# Reshaping an antibody Fv against the MalT helical face

The surface covered by this binder is mostly helical, with loops around it and one strand residue, Arg55, within reach. It belongs to MalT, the transcriptional regulator that activates the maltose genes in enteric bacteria; the sequence used may be only one domain of it. Small nonpolar patches (Ala28, Val31, Met41, Ala98) sit among many charges. Acidic residues crowd the loop at Glu36 and Glu37, the helix at Glu44, Glu45 and Glu47, and positions Glu61 and Glu94. Arg11, Arg32, Arg48 and Arg55 supply positive charge between them.

Target, MalT: MDEVLDNVDARTRNFLLKSSLLRSMNDALIVRVTGEENGQMQLEEIERRGLFLQRMDDSGEWFRYHPLFGSFLRQRCQWELAVELPEIHRAAAESWMAQGFPSEAIHHALAAGDAKMLRDILLNHASGHV

The binder is an antibody Fv. Its heavy chain (VH) lay mainly over Ala28, Val31, Arg32 and the Glu94 to Gln99 helix, with CDR-H3 reaching toward Glu44 and Glu61. Its light chain (VL) covered Arg11, Met41 and Glu37. Residues are numbered sequentially along each chain.

Starting design, VH and VL: VH: QVQLKQSDAELVKPGASVKISCKASGYTYTPNVIHWVKQKPEQGLDWIGYIIQVIGYTKYNEKFKDKVTLTADKSSSTASMHLNSLTSEDSAVYFCKRYKKRREYWGQGTTLTVSS VL: DILMTQSHKFMSTSVGDRVSITCKASQDVHSYLAWYQQKPGRSPKVLIYSASTRQTGVPDRFTGSGSGTDFTLTISNVQSEDLTDYFCQQYGSSPSTFGVGTKLELK

A model of the two together, with the target as the first chain:
């Protein structure tokens, strides 16, 4: 697994590490979390290159890493990107909440240690307004 | 089939502002990232930036950050590009585009003419 | 920003010929390169992704090759509908950038 990360360009490496924080991912999540101009295209490229990214269904819109590789990437992300982690989690929480997945957003808000964001998510979830 | 319909061509005076819209049609609501591209004759294409419609989060090419503001309205599936302080250098065709499942979808383009 | 250079603004060809359009990046973009076709008054259409992958529905007479900084779009057996504009785009580094284009014309 270290060999896989050592054989990819720096942009791909950064993408793998940041995206690994997402349990599952689509275009909007990836663009917000990684800063890629085209998240869907990069997800499709990672899948095609055999970098252990799997489609979750036939829609082709949702992806996740193979569990073993995902766990490896997350450990490396926490090690290499420790300073950036709170901001990455806040970006993920924002995107998850906007897409109507408050449970995923709560997970990331907690991981970011952002009490204000967590309160905002809980208030919006409880209000019944869209 | 997803289609992106852009607002009509604009003829405007220098110093004015303009809004170019891009509306998804023929498809129900989806979270989209909408990109904007400027095309001038003989100068080619410039990537302007994107907006993540569901969030309203934007990223700009540094070249355009003081010229352009991108907005989105989730309820109407409409993204808009606002250009300020227009000059003749802003005269161009502007495209919106999105990417889905290995396919790019482009709006028809909006011609902006800034008359001197 | 990465500068994308297409060395020929115009190229003359005949129906049935083989033509190659080149694109050079000022920095290594690996295989993050696309080729577009654009007809007058129309929106751009992607032909090739990832330097060499044809978009679905694109005829096999269109072939992309190269990596790093030097890229080529080859059109074999040129058809009359192919006599239009072609440009490359790198998307390996933000901002993505485009070549100014090459126009194929009838000889």
């Amino acid at each position: 697994m270290d060999e896989v990360l050592d054989n990819v360009d720096a942009r791909t490496r950064n993408f793998l590490l940041k995206s690994s924080l997402l349990r599952s991912m689509n275009d909007a999540l990836i663009v917000r979390v990684t800063g890629e101009e085209n998240g869907q295209m990069q997800l499709e490229e990672i899948e095609r290159r055999g970098l252990f990214l799997q489609r979750m269904d036939d829609s082709g819109e949702w992806f996740r890493y193979h569990p073993l590789f995902g766990s490896f990437l997350r450990q490396r992300c926490q090690w290499e990107l420790a300073v950036e982690l709170p901001e990455i989690h806040r970006a993920a929480a924002e995107s998850w909440m906007a897409q109507g997945f408050p449970s995923e957003a709560i997970h990331h808000a907690l991981a970011a240690g952002d009490a204000k964001m967590l309160r905002d998510i809980l208030l919006n979830h409880a209000s019944g307004h869209v | 089939q997803v289609q992106l319909k852009q607002s009509d061509a604009e003829l405007v005076k220098p110093g004015a502002s303009v809004k170019i819209s891009c509306k998804a049609s023929g498809y129900t609501y989806t979270p989209n990232v909408i990109h904007w591209v400027k095309q001038k004759p003989e100068q080619g294409l410039d990537w302007i930036g994107y907006i993540i419609q569901v969030i309203g989060y934007t990223k700009y090419n540094e070249k355009f950050k003081d010229k352009v503001t991108l907005t989105a309205d989730k309820s109407s599936s409409t993204a808009s590009m606002h250009l300020n302080s227009l000059t003749s250098e802003d005269s161009a065709v502007y495209f919106c585009k999105r990417y889905k499942k290995r396919r790019e979808y482009w709006g028809q383009g909006t011609t902006l003419t800034v008359s001197s | 920003d990465i500068l994308m250079t297409q060395s020929h603004k115009f190229m003359s060809t005949s129906v049935g010929d083989r033509v190659s359009i080149t694109c050079k990046a000022s920095q290594d973009v690996h295989s993050y390169l696309a080729w577009y076709q654009q007809k007058p008054g129309r929106s751009p259409k992607v032909l090739i992704y990832s330097a060499s992958t044809r978009q679905t529905g694109v005829p096999d007479r269109f072939t992309g090759s190269g990596s790093g900084t030097d890229f080529t779009l080859t059109i074999s057996n040129v058809q009359s509908e192919d006599l239009t504009d072609y440009f490359c785009q790198q998307y390996g580094s933000s901002p993505s950038t485009f070549g100014v284009g090459t126009k194929l014309e009838l000889k």

Every structure here, and every gain, loss or tie reported below, was computed; nothing was measured. In each round, changes were made to the best design so far, called the reference, and the result was compared with it.

## Round 1: VL Y91Q

This change replaced an aromatic residue in CDR-L3 with a smaller, polar amide. In the Y91Q variant, the interaction with the target was predicted to be preserved, and the starting design remained the reference. Tyr91 had lain against the target's Met41, while its backbone hydrogen-bonded to Arg11. Gln91 did both as well. Nearby, VL Tyr32 gained a hydrogen bond to Gln42 and VL Tyr49 lost its contact with Met41. The tie probably reflects how little the role of position 91 depended on an aromatic ring.

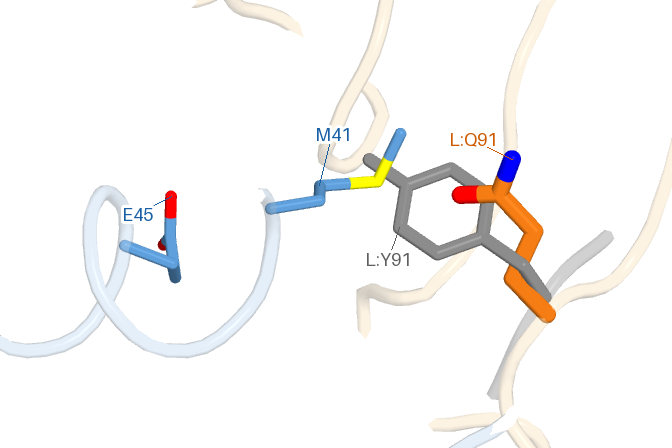
VL Y91Q beside the target's Met41 and Glu45, with the old side chain in gray, the new one in orange and target residues in blue. The close-ups each come from a single predicted structure, whose polar contacts are dashed; the discussion ignores those that don't recur across predictions.

## Round 2: VH I55L with VL S50T and S94N

One change fell in CDR-H2, and the others in CDR-L2 and CDR-L3. For I55L, S50T and S94N together against the target, the prediction was no effect, so the reference did not move. Leu55 kept Ile55's contacts with Arg32, Glu94 and Ser95 and added Ala98. On the light chain, Ser50 had hydrogen-bonded to Glu45, whereas Thr50 only rested against it. Ser94 had hydrogen-bonded to Glu37, and Asn94 was merely near Gly35 and Glu37. Lost polar contacts on VL may have offset the added nonpolar contact on VH, though this round could not separate them.

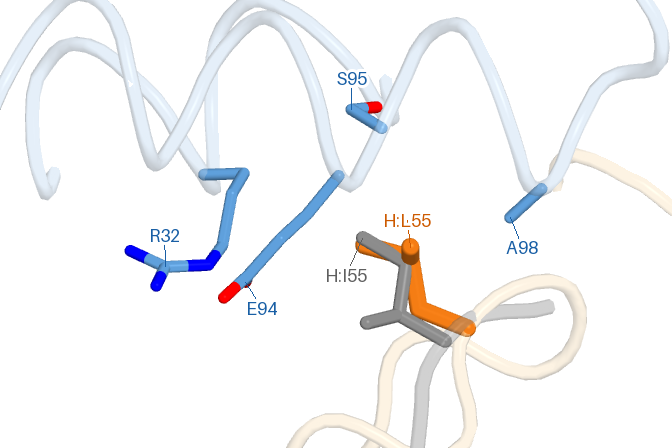
VH I55L from this round, shown with the target's Arg32, Glu94, Ser95 and Ala98.

## Round 3: VL Y49E

This change put a negative charge on a framework residue at the edge of CDR-L2. Binding strength for the Y49E variant was predicted to be lower than for the reference, and the change was dropped. Tyr49 had rested against Met41. Glu49 lost that contact and came close to Glu44, which carries the same charge. Repulsion is the likelier cause, since Tyr49 had also lost Met41 in Round 1 without a predicted penalty.

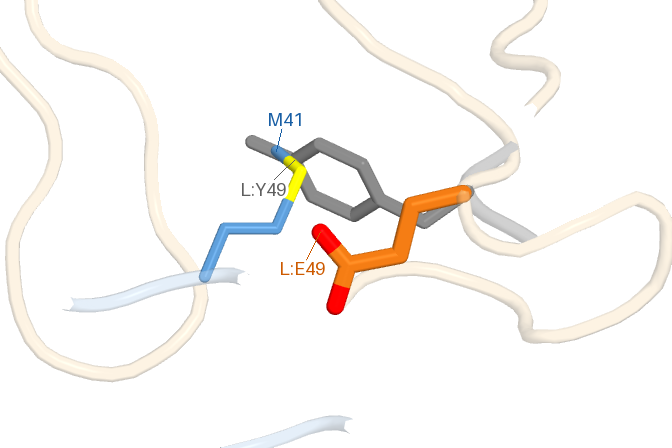
VL Y49E next to the target's Met41.

## Round 4: VH I55H, Y57W and Y99E

Two of these changes were in CDR-H2 and the third was in CDR-H3. The predicted effect of the combination was unfavorable for binding, and the reference was kept. His55 touched Ala98 but lost Ile55's contacts with Arg32, Glu94 and Ser95. Trp57 stayed against Arg32, as Tyr57 had. Tyr99 had covered Asn38, Gln40, Met41 and Glu44, with a hydrogen bond to Glu44; Glu99 instead hydrogen-bonded to Asn38 and to the backbone of Met41, and lost Glu44. A polar residue at 55 and a negative charge at 99, on a largely acidic surface, are both plausible causes, but the round did not isolate either.

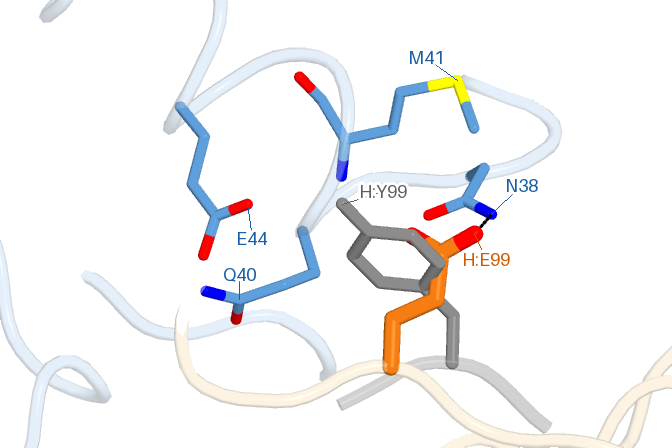
VH Y99E with the target's Asn38, Gln40, Met41 and Glu44.

## Round 5: VH I55L

Here the CDR-H2 change from Round 2 was made alone. In the I55L variant, the interaction with the target was predicted to be strengthened, and Leu55 was carried into the reference. The side chain kept Arg32, Glu94 and Ser95 and also reached Ala98, as it had before. Leucine and isoleucine are equally nonpolar, so the likely advantage was its different branching, which allowed the extra contact with alanine. The comparison with Round 2 also suggests that S50T, S94N or both had cancelled this benefit.

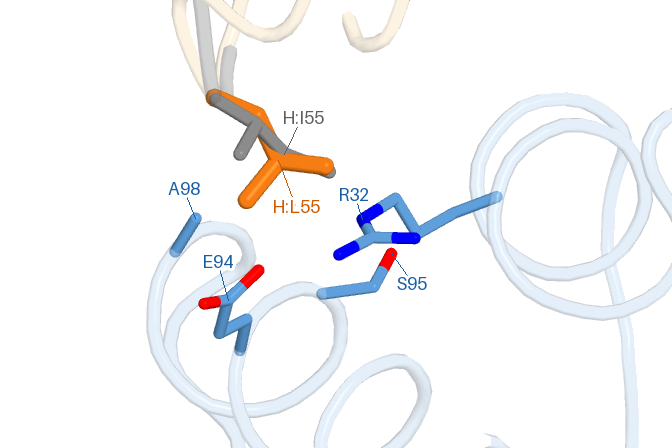
VH I55L, made alone, with the target's Arg32, Glu94, Ser95 and Ala98.

## Round 6: VH K101R and R102Y with VL Y49S

These changes altered neighboring residues in CDR-H3 and the light-chain framework position from Round 3. Against the target, the combination was predicted to have no effect, and the reference stood. Lys101 had hydrogen-bonded to the backbone of Ser59; Arg101 did so to the backbones of both Asp58 and Ser59. Arg102 had been near the like-charged Arg48 and Arg55. Tyr102 kept the backbone hydrogen bond to Glu44 and formed new side-chain hydrogen bonds to Glu47 and Arg55. Ser49 had no steady contact, so Met41 lost a partner. The CDR-H3 gains may have balanced that loss, or each may have mattered little.

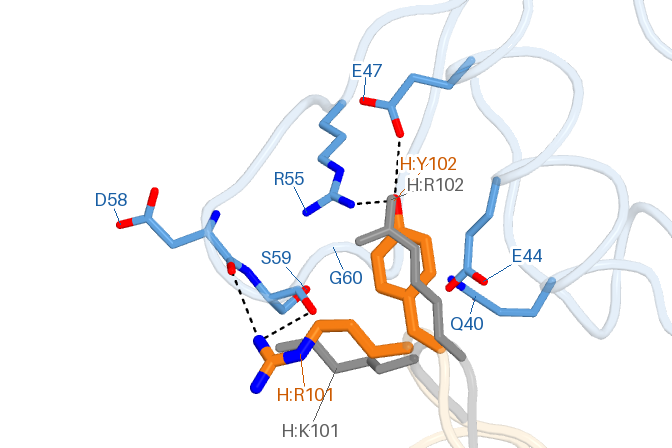
VH K101R and R102Y among the target's Gln40, Glu44, Glu47, Arg55, Asp58, Ser59 and Gly60.

## Round 7: VH N32H

This change exchanged an amide for an aromatic, ionizable ring in CDR-H1. Binding strength for the N32H variant was predicted to be level with the reference, which was left unchanged. Neither Asn32 nor His32 held a steady contact with the target. A side chain that does not reach the surface would be expected to have little direct effect.

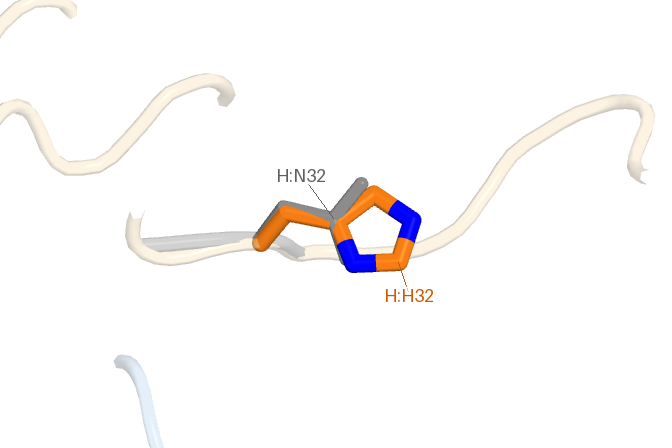
VH N32H, where no target residue is close enough to be drawn.

## Round 8: VH I52L

This was another swap between isoleucine and leucine in CDR-H2, now at position 52. It was predicted to be unfavorable for binding, and Ile52 was retained. Ile52 had touched Ala28, Val31 and Arg32, but Leu52 kept only Ala28. VL Ser96 also lost its side-chain hydrogen bond to Glu37. Because the two residues match in size and polarity, the likely problem was shape: leucine's branching seems to have suited this spot less well.

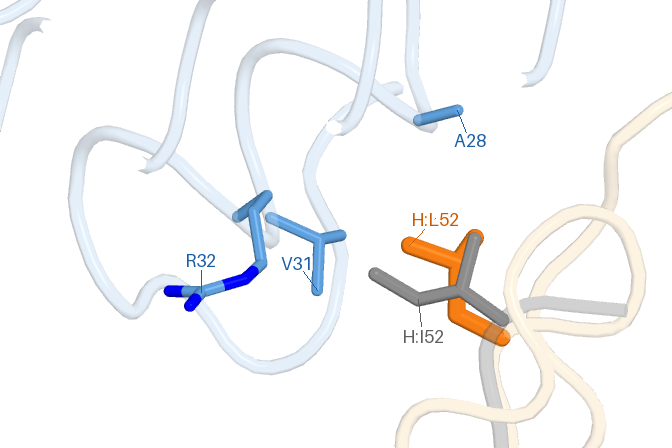
VH I52L with the target's Ala28, Val31 and Arg32.

## Round 9: VH I52W and K101V with VL Y91L

This set placed a large aromatic residue at position 52, a nonpolar one in CDR-H3 and another in CDR-L3. The interaction with the target was predicted to be weakened, and none of the changes was kept. Trp52 held Ala28 and Arg32 and added Ser95, but gave up Val31. Val101 lost Lys101's hydrogen bond to the Ser59 backbone, while Leu91 still rested against Met41. The whole binder shifted on the target. VH Val33 lost Val31, Val54 lost Ala98 and Leu55 lost Arg32; new hydrogen bonds from VH Lys59, VL His30 and VL Ser31 did not make up for this in the prediction. Tryptophan's bulk may have forced the shift, but the changes were not tested apart.

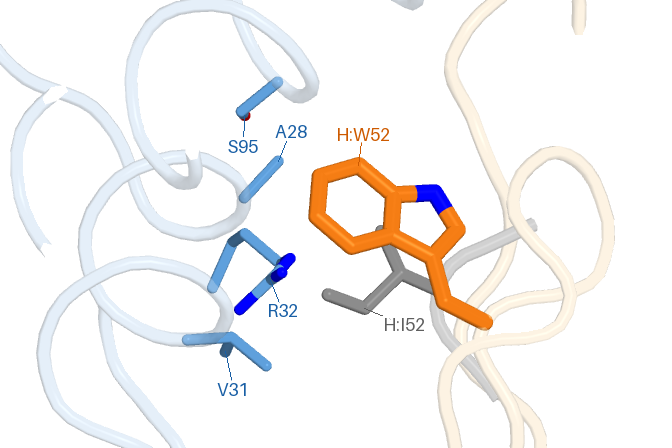
VH I52W with the target's Ala28, Val31, Arg32 and Ser95.

## Round 10: VH P31N and K101N with VL Y91Q

Each of these changes introduced a neutral amide, in CDR-H1, CDR-H3 and CDR-L3. Against the target, the set was predicted to be favorable, and all of it was carried forward. Pro31 had only been near Asn26, Ala28 and Gln99, whereas Asn31 settled against Asn26. Lys101 had bonded to the Ser59 backbone; Asn101 hydrogen-bonded to Arg55 instead. Gln91 kept Met41 and its backbone hydrogen-bonded to Arg11, although VL Tyr49 lost Met41. An uncharged amide suits a site beside arginine better than another positive charge would. Since Y91Q alone had tied in Round 1, the gain more likely came from the VH changes or from the combination, but no round isolated them.

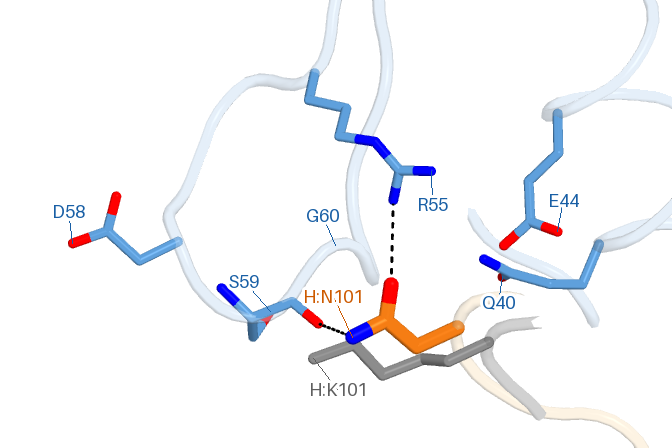
VH K101N with the target's Gln40, Glu44, Arg55, Asp58, Ser59 and Gly60.

## Round 11: VH Y50H

This change put a smaller, more polar ring at the start of CDR-H2. Binding strength for the Y50H variant was predicted to be higher than for the reference, and His50 was adopted. Tyr50 had touched only Val31. His50 kept that contact, rested against Glu37 and hydrogen-bonded to its backbone. VH His35 gave up its own contacts with Glu37 and moved to Asn38, Lys59 gained a hydrogen bond to the Gly35 backbone, and Tyr99 exchanged Met41 for a hydrogen bond to Asn38. Histidine probably helped by pairing a ring for valine with polarity for the acidic loop.

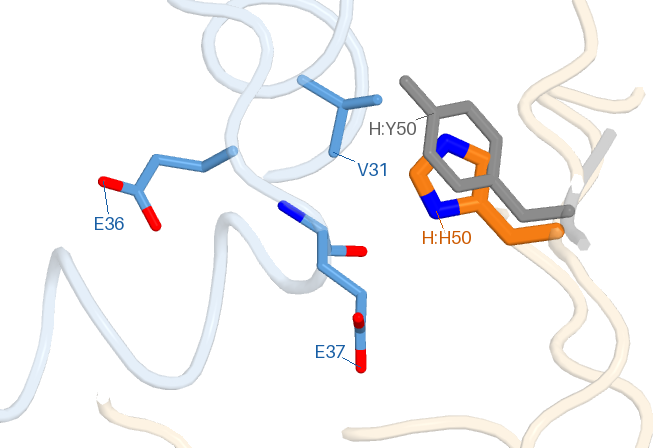
VH Y50H with the target's Val31, Glu36 and Glu37.

## Round 12: VH T28S

This change removed a methyl group from a CDR-H1 side chain and kept its hydroxyl. The predicted effect was neutral for binding, and Thr28 stayed. Both residues sat near Glu61 without a firm contact, while VH His35 regained its contact with Glu37. So small a change at the rim would be expected to matter little.

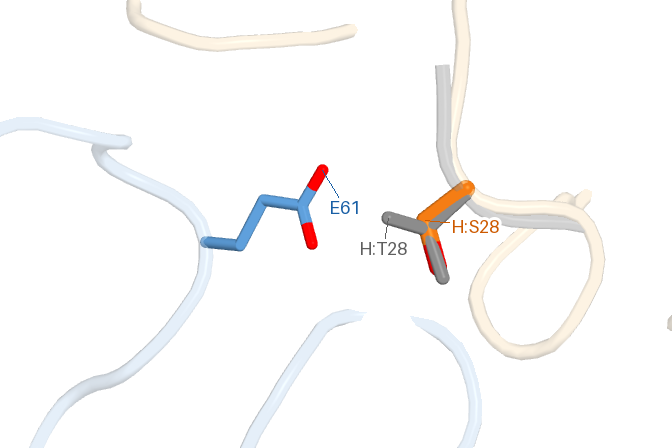
VH T28S near the target's Glu61.

## Round 13: VH R102S

Here a long, positively charged CDR-H3 side chain became a short, neutral one. In the R102S variant, the interaction with the target was predicted to be preserved, with no change to the reference. Arg102 had formed a salt bridge with Glu47 but sat close to the like-charged Arg55. Ser102 lost both, kept the backbone hydrogen bond to Glu44 and added one from its side chain. The lost attraction and the relieved repulsion may have roughly cancelled.

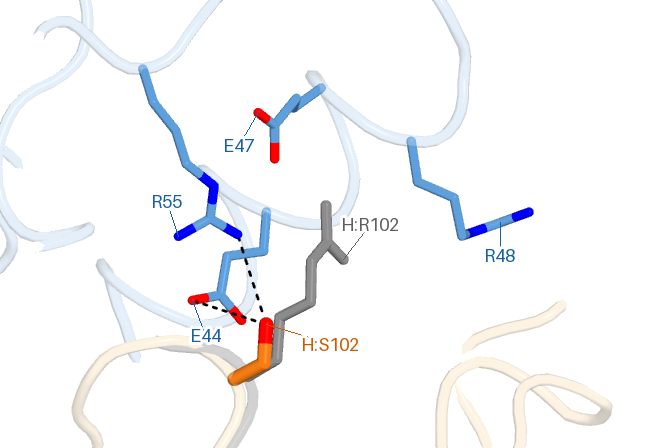
VH R102S with the target's Glu44, Glu47, Arg48 and Arg55.

## Round 14: VH Y99N

This change replaced the CDR-H3 tyrosine with a small amide. Against the target it was predicted to have no effect, and Tyr99 remained. Asn99 kept the hydrogen bond to Asn38 and the contact with Gln40. Farther away, VH Asn31 lost its hydrogen bonds to Asn26 and to the backbones of Asp27 and Ala28. Those losses would suggest a weaker design, so the contacts do not fully explain the tie.

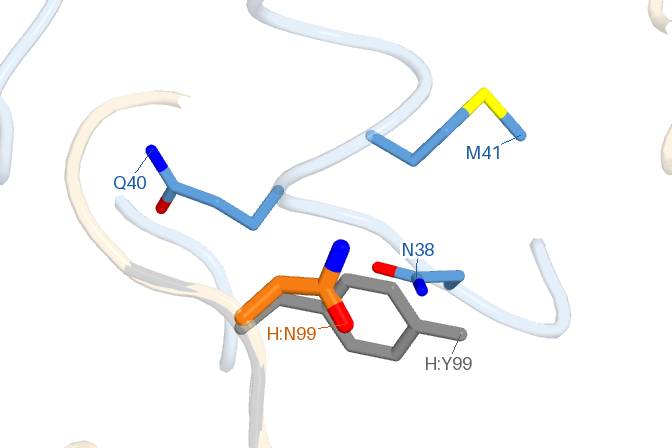
VH Y99N with the target's Asn38, Gln40 and Met41.

## Round 15: VL Q91F

This change returned an aromatic ring to CDR-L3, without tyrosine's hydroxyl. Binding strength for the Q91F variant was predicted to be level with the reference, and Gln91 was kept. Phe91 still lay against Met41, and its backbone still hydrogen-bonded to Arg11. VH Asn31 exchanged its hydrogen bond to Asn26 for one to Glu61. Met41 is nonpolar and probably accepts either side chain.

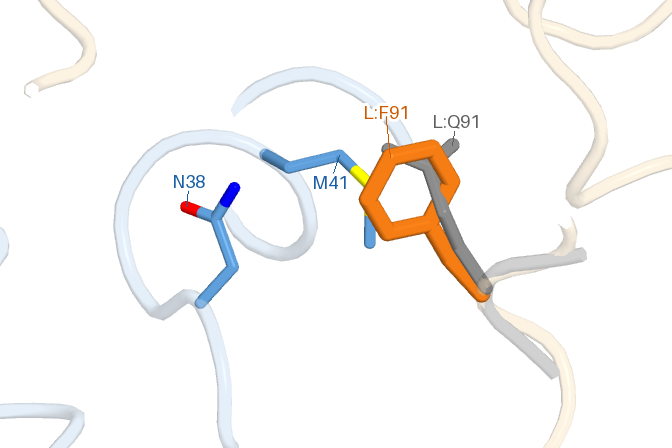
VL Q91F with the target's Asn38 and Met41.

## Round 16: VH Y57F

This change removed only the hydroxyl from a CDR-H2 tyrosine. It was predicted to be neutral for binding, and Tyr57 stayed in place. Phe57 rested against Arg32 just as Tyr57 had, though VH Asn31 lost its hydrogen bond to Asn26 and Tyr99 lost its bond to Asn38. The aromatic ring, rather than the hydroxyl, was probably what mattered at 57.

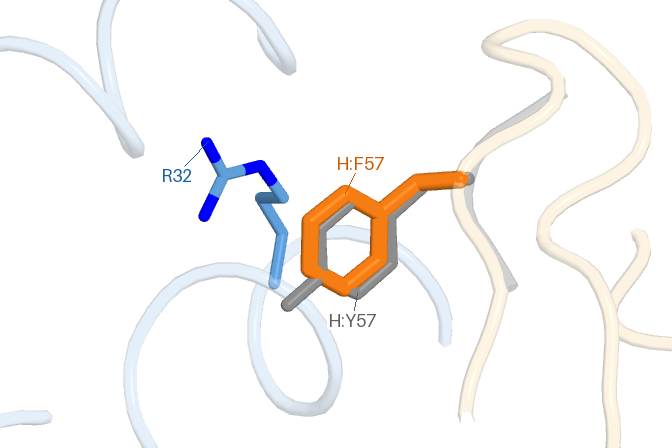
VH Y57F with the target's Arg32.

## The design that emerged

The overall best was the Round 11 design, with P31N, Y50H, I55L and K101N in VH and Y91Q in VL. It was predicted to bind far better than the starting design, a large computed improvement.

Final design, VH and VL: VH: QVQLKQSDAELVKPGASVKISCKASGYTYTNNVIHWVKQKPEQGLDWIGHIIQVLGYTKYNEKFKDKVTLTADKSSSTASMHLNSLTSEDSAVYFCKRYKNRREYWGQGTTLTVSS VL: DILMTQSHKFMSTSVGDRVSITCKASQDVHSYLAWYQQKPGRSPKVLIYSASTRQTGVPDRFTGSGSGTDFTLTISNVQSEDLTDYFCQQQGSSPSTFGVGTKLELK

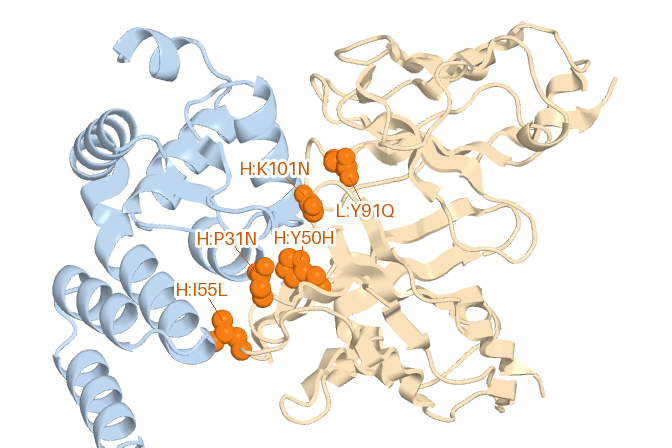
The whole final complex, with the target in pale blue, the binder in pale orange and the side chains that differ from the start as orange spheres.

## What this target wants from a binder

The predictions favor a nonpolar CDR-H2 core against the helices. Leucine was best at VH 55, where it reached Ala98 as well as Arg32, Glu94 and Ser95. Isoleucine was best at VH 52, over Ala28, Val31 and Arg32; leucine there was predicted to be worse, and tryptophan appeared only in a losing combination. The two positions should not be treated alike. An aromatic ring at VH 57 suits Arg32, with or without a hydroxyl.

Next to that core, the predictions favor histidine at VH 50, which serves both Val31 and the Glu37 backbone. Asparagine at VH 31 and 101 is a reasonable choice near Asn26 and Arg55, but its benefit was seen only with both changes and Y91Q together.

On the light chain, Ser50 and Ser94 are worth keeping for their hydrogen bonds to Glu45 and Glu37, because changing both appeared to cost the gain from Leu55. Position 91 tolerated tyrosine, glutamine and phenylalanine. VH 28, 32, 99 and 102 also offered some freedom, although glutamate at 99 appeared only in a losing set.

The clearest thing to avoid is negative charge facing Glu44, as glutamate at VL 49 showed. Bulky residues at VH 52 and polar ones at VH 55 also look risky, though those warnings rest partly or wholly on combined changes.